The target is a MarR family protein from Streptomycetaceae, possibly a single domain of it.

Target sequence: MLIQSHLAMAQLYRLGLSKAAYDVLSAMAEVQHPGGEVNASQAELAASVGLSKNRTSIAVNQLVERHVVLRPEGRYRSYKIHPLFAGYTTVEELESGITSALCAIQAGDLPEPSVPAAPAPARHLAAVPSRQTA

Starting minibinder sequence: DEDEKKFMKLARRVLKRKGYSDEEIEALAKDPEGRVVMLLKVFFSNLFGELTEEEKEEMREKFKKEAEKRARRQ

Modelled complex:
Amino acid sequence: MLIQSHLAMAQLYRLGLSKAAYDVLSAMAEVQHPGGEVNASQAELAASVGLSKNRTSIAVNQLVERHVVLRPEGRYRSYKIHPLFAGYTTVEELESGITSALCAIQAGDLPEPSVPAAPAPARHLAAVPSRQTA
Amino acid sequence: DEDEKKFMKLARRVLKRKGYSDEEIEALAKDPEGRVVMLLKVFFSNLFGELTEEEKEEMREKFKKEAEKRARRQ
Repeated sequence: MLIQSHLAMAQLYRLGLSKAAYDVLSAMAEVQHPGGEVNASQAELAASVGLSKNRTSIAVNQLVERHVVLRPEGRYRSYKIHPLFAGYTTVEELESGITSALCAIQAGDLPEPSVPAAPAPARHLAAVPSRQTA
Repeated sequence: DEDEKKFMKLARRVLKRKGYSDEEIEALAKDPEGRVVMLLKVFFSNLFGELTEEEKEEMREKFKKEAEKRARRQ
């Protein structure tokens, strides 16, 4: 049984994830090893959540784009849930994993979760507001 | 520990701004799990643009020093 940060999980809604992305993340979290390593293909994830392969691929790409899930370089069928959202065996391991992740983010060794740009108010159809002003 | 004191001062300011009472903040500070809550509240406040520029620098300095301590122990 793994434990995860309730606080970090509660922030996921602010990252603009689709329902499909949430479903895929949940499937990953179910089978993760401590620290977030996931050994599952997209086909296995798709079957688990009842989505087409195409919709699953789009969902996985969103998770990676937002840095909720990391794709280790050079490995097939391998994902890593960002350490802030990963499951751990003990409270001590959770605390250490979170603290190490925050330090790694600050050092530039781990990407931070990516916040989507807010939609421009009322002006998004007019194209370009000028940023400068006097 | 001066780094810890600086971070706790920042975290208390952030949590008070979010409506936590002094009693709630002290309870968090005494509990190892509560310390992680405080770290995360500060981090996500920064991520979502809720810290001042001075507070962002305070947070960055804390984690930079912690990273340096971890590197020296290796």

The site is largely helical. It combines nonpolar target residues, including Leu7, Leu15, Ile98, Leu102 and the loop residues Leu84 and Phe85, with polar ones such as Arg14, Glu95 and Glu112. The 74-residue binder meets it mainly through helices 3 and 4. All structures and shifts in binding described here come from prediction, not experiment. Each candidate is built from and compared with the reference, the best design so far, and changes always refer to the binder.

Candidate 1 carries p.Val37Phe and p.Leu39Arg in helix 3, where Val37 rests against target Leu7 and Leu39 grazes target Thr99 and Leu102. The modelled interaction gets stronger, and both changes enter the reference. Phe37 stays on Leu7, while Arg39 only brushes Leu102. The ring may cover the leucine more fully, although neither change is tested alone.

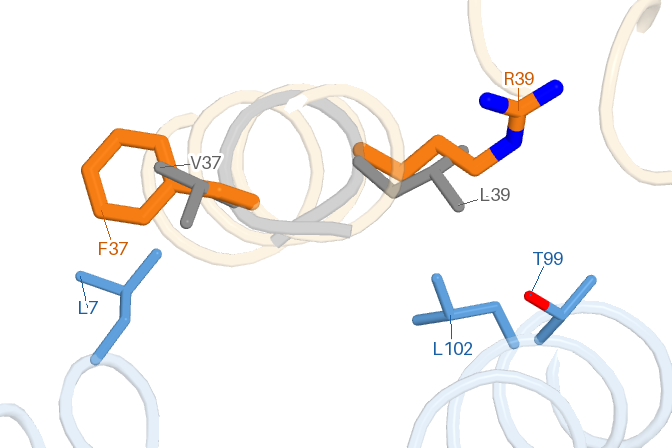
The changes p.Val37Phe and p.Leu39Arg, with old side chains in gray, new ones in orange, and target Leu7, Thr99 and Leu102 in blue. Here and below, any dashes link polar atoms that lie close in one sampled model; the text counts only contacts that most of the models share.

Candidate 2 combines p.Val36Ile, at a helix 3 contact with target Glu95 and Ile98, and p.Ala67Val, at a helix 4 contact with target Cys103. Predicted affinity is much lower. Both positions keep their partners, with Ile36 adding target Leu94 and Val67 adding target Ala107, but binder Glu33 loses its backbone hydrogen bond to Glu95. The extra bulk may crowd an already close fit.

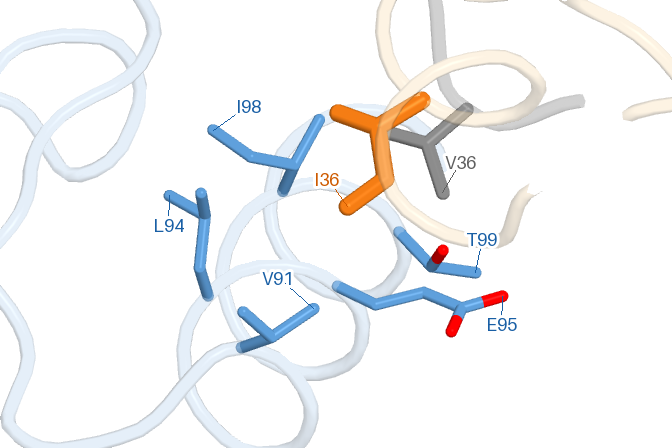
The change p.Val36Ile near target Leu94, Glu95 and Ile98.

In candidate 3, p.Phe37Met replaces the ring on target Leu7, and p.Phe63Leu replaces the helix 4 ring against target Leu102 and Gln106. The pair is predicted to be severely damaging. Met37 hardly reaches Leu7, Leu63 retains both partners, and binder Glu33 again loses its backbone hydrogen bond. Reduced nonpolar coverage at either position could be responsible.

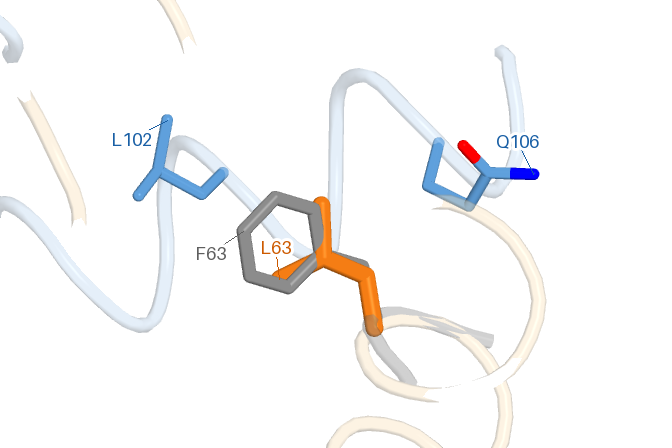
The change p.Phe63Leu beside target Leu102 and Gln106.

Candidate 4 introduces p.Arg39Phe and p.Phe44Gly in helix 3. Arg39 skims target Leu102, whereas Phe44 nestles among target Ala8, Gln11 and Phe85. The result is far inferior by the score. The binder shifts, Phe39 meets target Thr99, and Gly44 keeps none of the former ring's partners. Glycine probably leaves a cavity and loosens the helix, though Phe39 may also contribute.

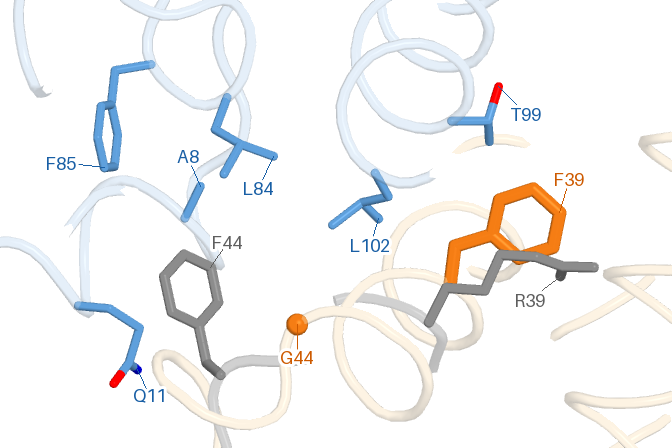
The changes p.Phe44Gly and p.Arg39Phe with target Ala8, Gln11, Phe85 and Thr99.

Candidate 5 pairs p.Phe48Trp with p.Arg60Tyr. Phe48 in helix 3 contacts target Gln11, Arg14, Leu15 and Val115, and Arg60 in helix 4 lies against target Gln106. The modelled interaction gets much weaker. Trp48 hydrogen-bonds to Gln11 and keeps the other partners, and Tyr60 still meets Gln106, so the contacts do not explain the loss.

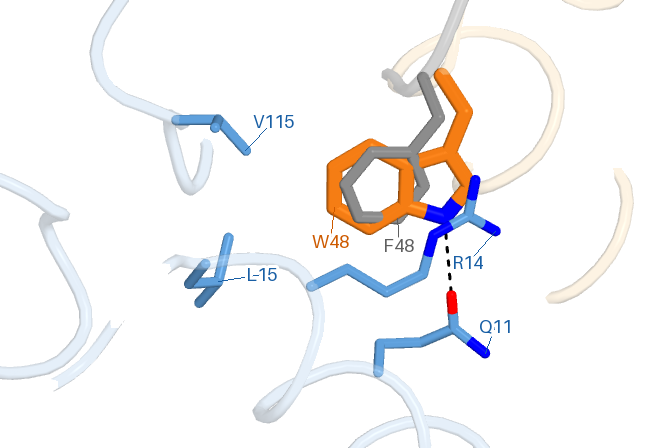
The change p.Phe48Trp among target Gln11, Arg14, Leu15 and Val115.

Candidate 6 has one change, p.Lys41Arg, at a helix 3 residue touching target Leu7. Predicted affinity is higher, and this becomes the reference. Arg41 also touches Leu7, and binder Lys18 now sits near the like-charged target Arg14, which is unlikely to help. Since the change preserves charge, the gain may come from the broad, flat guanidinium group covering the leucine better.

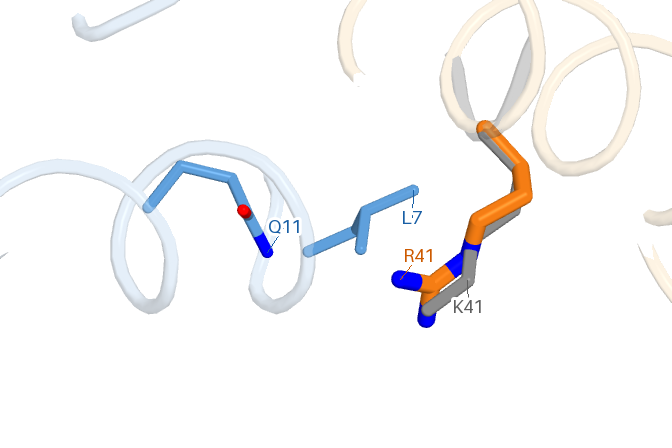
The change p.Lys41Arg beside target Leu7 and Gln11.

Candidate 7 contains p.Pro32Ala, in helix 3 at a glancing contact with target Glu95, and p.Phe63His, at the ring against target Leu102 and Gln106. It is inferior by the score. In a shifted pose, Ala32 has no persistent partner and His63 keeps only Gln106. A more polar ring may suit this patch poorly.

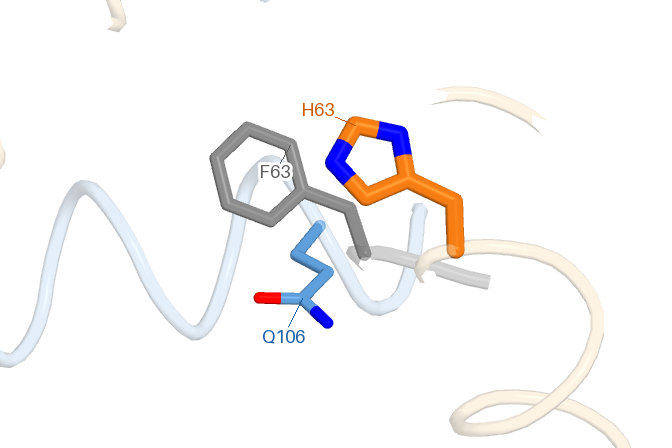
The change p.Phe63His near target Gln106, with the old binder overlaid on the new pose.

Candidate 8 applies p.Phe63His alone to that contact with target Leu102 and Gln106. The change is predicted to be damaging. His63 retains only Gln106, and binder Arg60, Ala67 and Arg70 each lose a contact. This suggests that the larger, more hydrophobic phenylalanine helps seat helix 4.

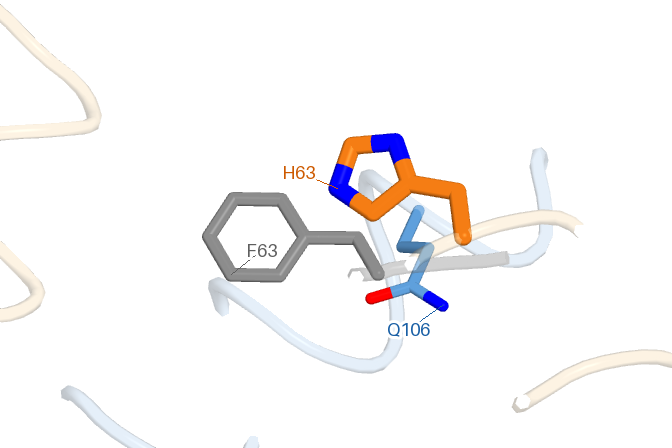
Target Gln106 and p.Phe63His, with the old binder superimposed on the new pose.

Candidate 9 joins p.Leu40Ile to p.Ala67Asn. Leu40 in helix 3 bridges target Leu7, Ile98 and Leu102, and Ala67 faces target Cys103. Predicted affinity is far lower. Ile40 trades Leu102 for target Ala8, while Asn67 hydrogen-bonds to target Gln106 and the Cys103 backbone. Those bonds apparently cannot offset the altered branching at position 40 or the cost of fitting a larger, polar group at 67.

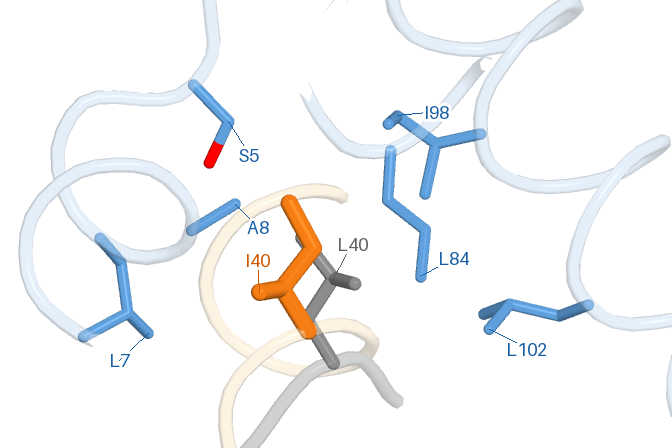
The change p.Leu40Ile among target Leu7, Ala8, Ile98 and Leu102.

In candidate 10, p.Val36Lys alters the contact with target Glu95 and Ile98, and p.Phe44His alters that with target Ala8, Gln11 and Phe85. The modelled interaction becomes far weaker. The binder cannot be placed reliably, so its new contacts are unknown. Burying charged or polar groups in these nonpolar positions is a plausible cost.

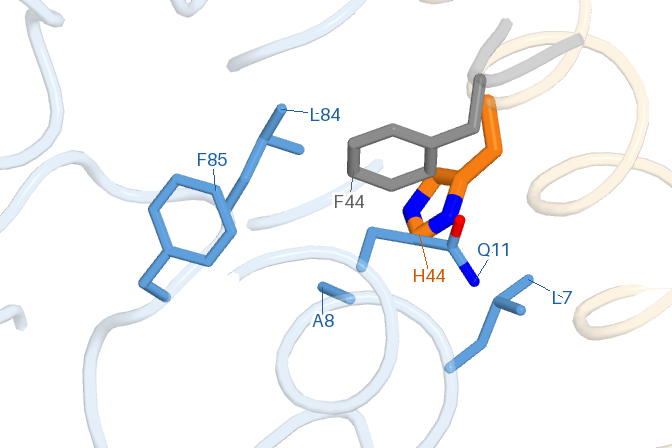
The change p.Phe44His, overlaid on the earlier pose, near target Ala8, Gln11 and Phe85.

Candidate 11 carries p.Phe48Asp and p.Glu50Asp. Phe48 lies against target Gln11, Arg14, Leu15 and Val115, while the binder's loop residue Glu50 forms a salt bridge with that arginine. Together they are predicted to be highly damaging, and no trustworthy arrangement of the complex emerges. Aspartate presumably cannot replace the ring's nonpolar surface, and at position 50 it may be too short for the bridge.

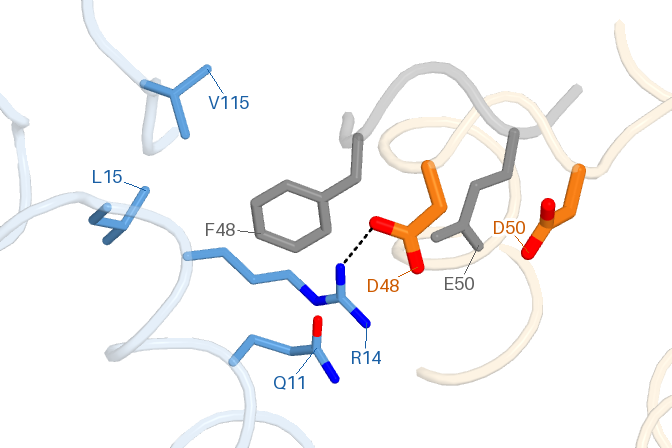
The changes p.Phe48Asp and p.Glu50Asp with target Gln11, Arg14, Leu15 and Val115.

Candidate 12 makes p.Arg60Gln and p.Phe63Arg, where both original residues touch target Gln106 and Phe63 also touches target Leu102. Predicted affinity is lower. The pose moves, Gln60 disengages, and Arg63 keeps only Gln106. Binder Arg70 gains a salt bridge to target Asp109, which seems insufficient to repay the lost packing.

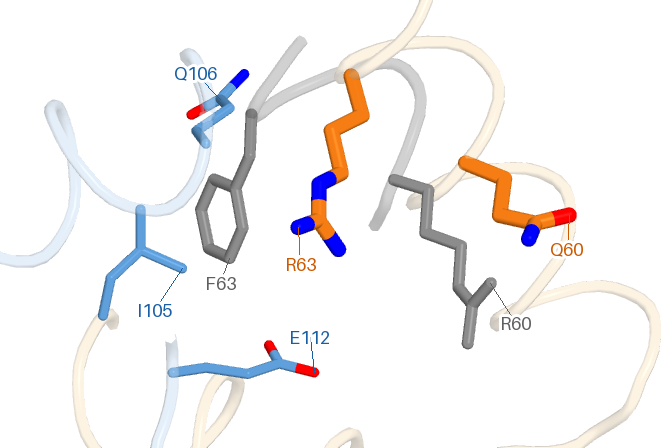
The changes p.Phe63Arg and p.Arg60Gln near target Ile105, Gln106 and Glu112, with the old binder overlaid on the new pose.

In candidate 13, p.Arg41Ser replaces the arginine lying against target Leu7. The modelled interaction gets weaker. Serine scarcely reaches the leucine, supporting the inference that this position needs a long side chain.

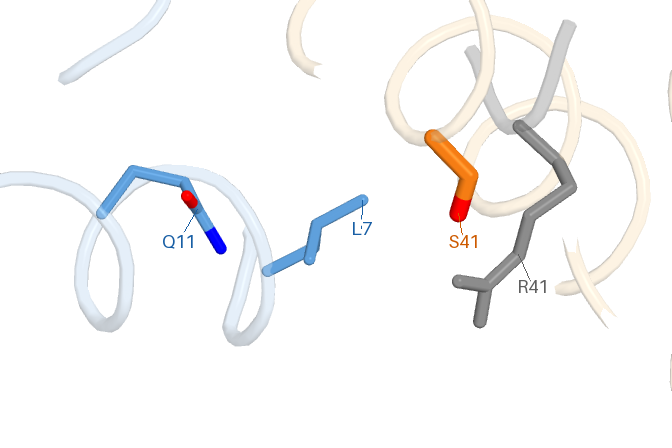
The change p.Arg41Ser beside target Leu7 and Gln11.

Candidate 14 combines p.Arg39Phe, at a marginal contact with target Leu102, and p.Phe63Ser, at a firm one with Leu102 and target Gln106. By the score it is greatly inferior. Phe39 remains peripheral, Ser63 keeps only Gln106, and binder Arg60 and Ala67 lose their contacts. Removing the ring probably unsettles helix 4, though a cost from Phe39 cannot be excluded.

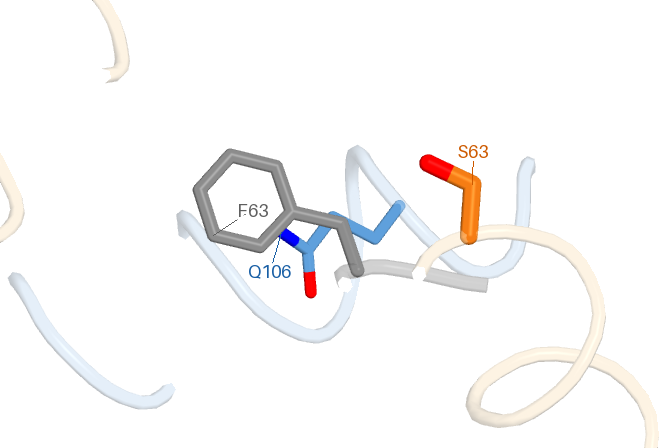
The change p.Phe63Ser near target Gln106, with the old binder overlaid on the new pose.

Candidate 15 alters two neighbours of target Leu7 through p.Phe37Tyr and p.Arg41Thr. The combination is predicted to be damaging. Tyr37 maintains its contact, but Thr41 only grazes the leucine. The resemblance to Ser41 points to lost reach, while the effect of the tyrosine hydroxyl is unresolved.

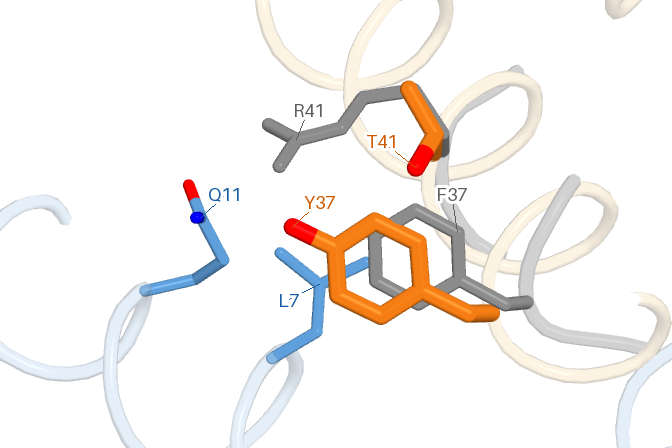
The changes p.Phe37Tyr and p.Arg41Thr beside target Leu7 and Gln11.

Candidate 16 introduces p.Phe43Tyr and p.Ala67Gly. Phe43 in helix 3 sits among target Leu84, Leu102, Ile105, Glu112 and Pro113, and Ala67 touches target Cys103. The candidate is superior by the score and becomes the reference. Tyr43 retains Leu84, Leu102 and Ile105 and hydrogen-bonds to Glu112. Gly67 makes little contact with Cys103, while binder Glu66 and Arg70 now reach target Thr99. The gain could reflect the new bond, a resettling of helix 4, or both.

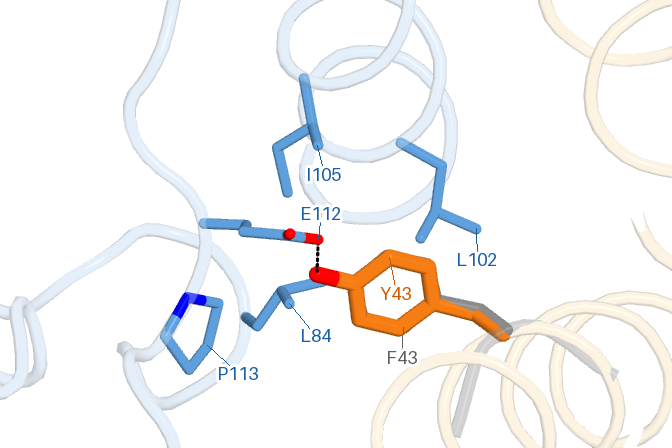
The change p.Phe43Tyr among target Leu84, Leu102, Ile105, Glu112 and Pro113.

Candidate 17 brings together p.Arg41Ser, at the contact with target Leu7, and p.Phe63His, at that with target Leu102 and Gln106. Predicted affinity is lower than for the updated reference. Ser41 nearly loses Leu7, whereas His63 keeps both partners. Shorter reach and a less hydrophobic ring may each contribute.

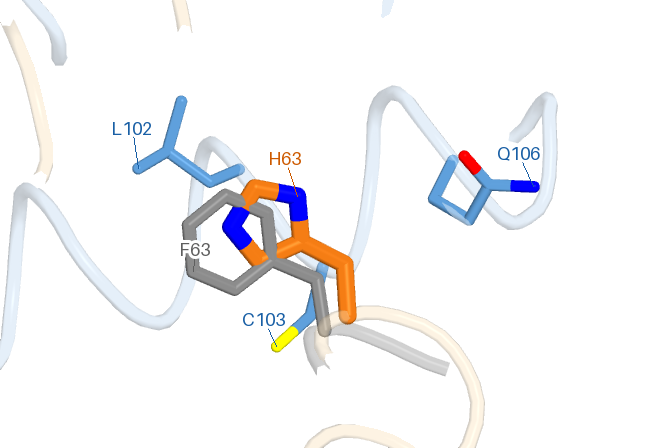
The change p.Phe63His near target Leu102, Cys103 and Gln106.

Candidate 18 carries p.Leu28Lys, at a helix 2 residue without a lasting target contact, and p.Pro32Ala, where proline skims target Glu95. The pair is predicted to be tolerated, with essentially no difference, and is not carried forward. Lys28 stays uninvolved and Ala32 still skims Glu95. Binder Arg39 and Arg70 gain salt bridges to Glu95 as other contacts lapse. Both changed positions appear peripheral.

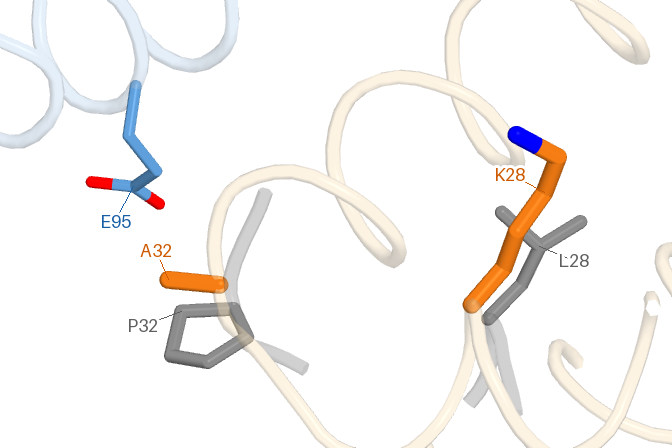
The changes p.Pro32Ala and p.Leu28Lys with target Glu95.

Candidate 19 applies p.Pro32Ala and p.Phe63His to the current reference, in which Pro32 brushes target Glu95 and Phe63 meets target Leu102 and Gln106. The modelled interaction gets weaker. Both new residues keep the same partners, so contacts alone offer no explanation. Given candidate 8, histidine's greater polarity is the likelier cause.

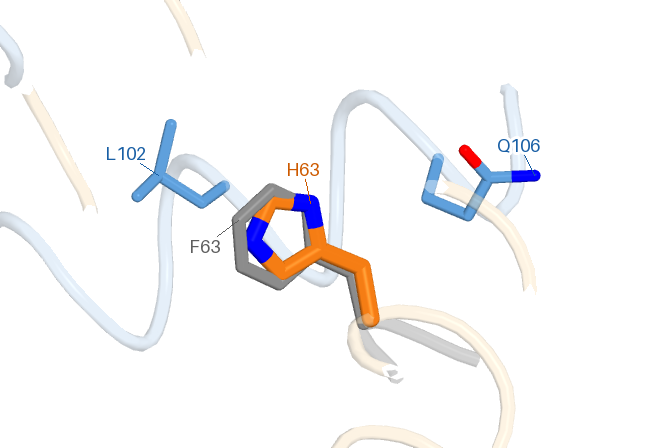
The change p.Phe63His beside target Leu102 and Gln106.

The best design overall is candidate 16, which carries p.Val37Phe, p.Leu39Arg, p.Lys41Arg, p.Phe43Tyr and p.Ala67Gly. It is far superior to the starting design by the score, and its interface is predicted with confidence.

Final sequence: DEDEKKFMKLARRVLKRKGYSDEEIEALAKDPEGRVFMRLRVYFSNLFGELTEEEKEEMREKFKKEGEKRARRQ

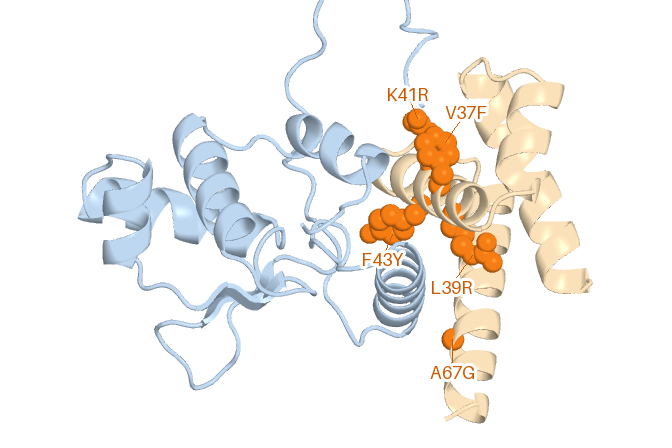
The whole final complex, with the target in pale blue, the binder in pale orange and side chains that differ from the start as orange spheres.

Against this target, the predictions favor a binder whose helix 3 presents a closely fitted nonpolar face: Val36 and Leu40 against target Ile98, Phe44 against target Ala8 and Phe85, and Phe48 against target Leu15 and Val115. Target Leu7 is best served by an aromatic ring at binder position 37 and a long arginine at 41. Polar partners complement this face, with binder Tyr43 bonding to target Glu112 and binder Glu50 pairing with target Arg14. On helix 4, the predictions favor phenylalanine at 63, against target Leu102 and Gln106, and a very small residue at 67.

They most clearly disfavor a short side chain at binder position 41 and histidine at 63, both seen in isolation. Paired changes also argue against extra bulk at 36, 48 or 67, altered branching at 40, and small or polar replacements for the rings at 44 and 48. An added hydrogen bond or salt bridge does not by itself ensure higher predicted affinity, and appears most useful where the surrounding nonpolar fit is preserved.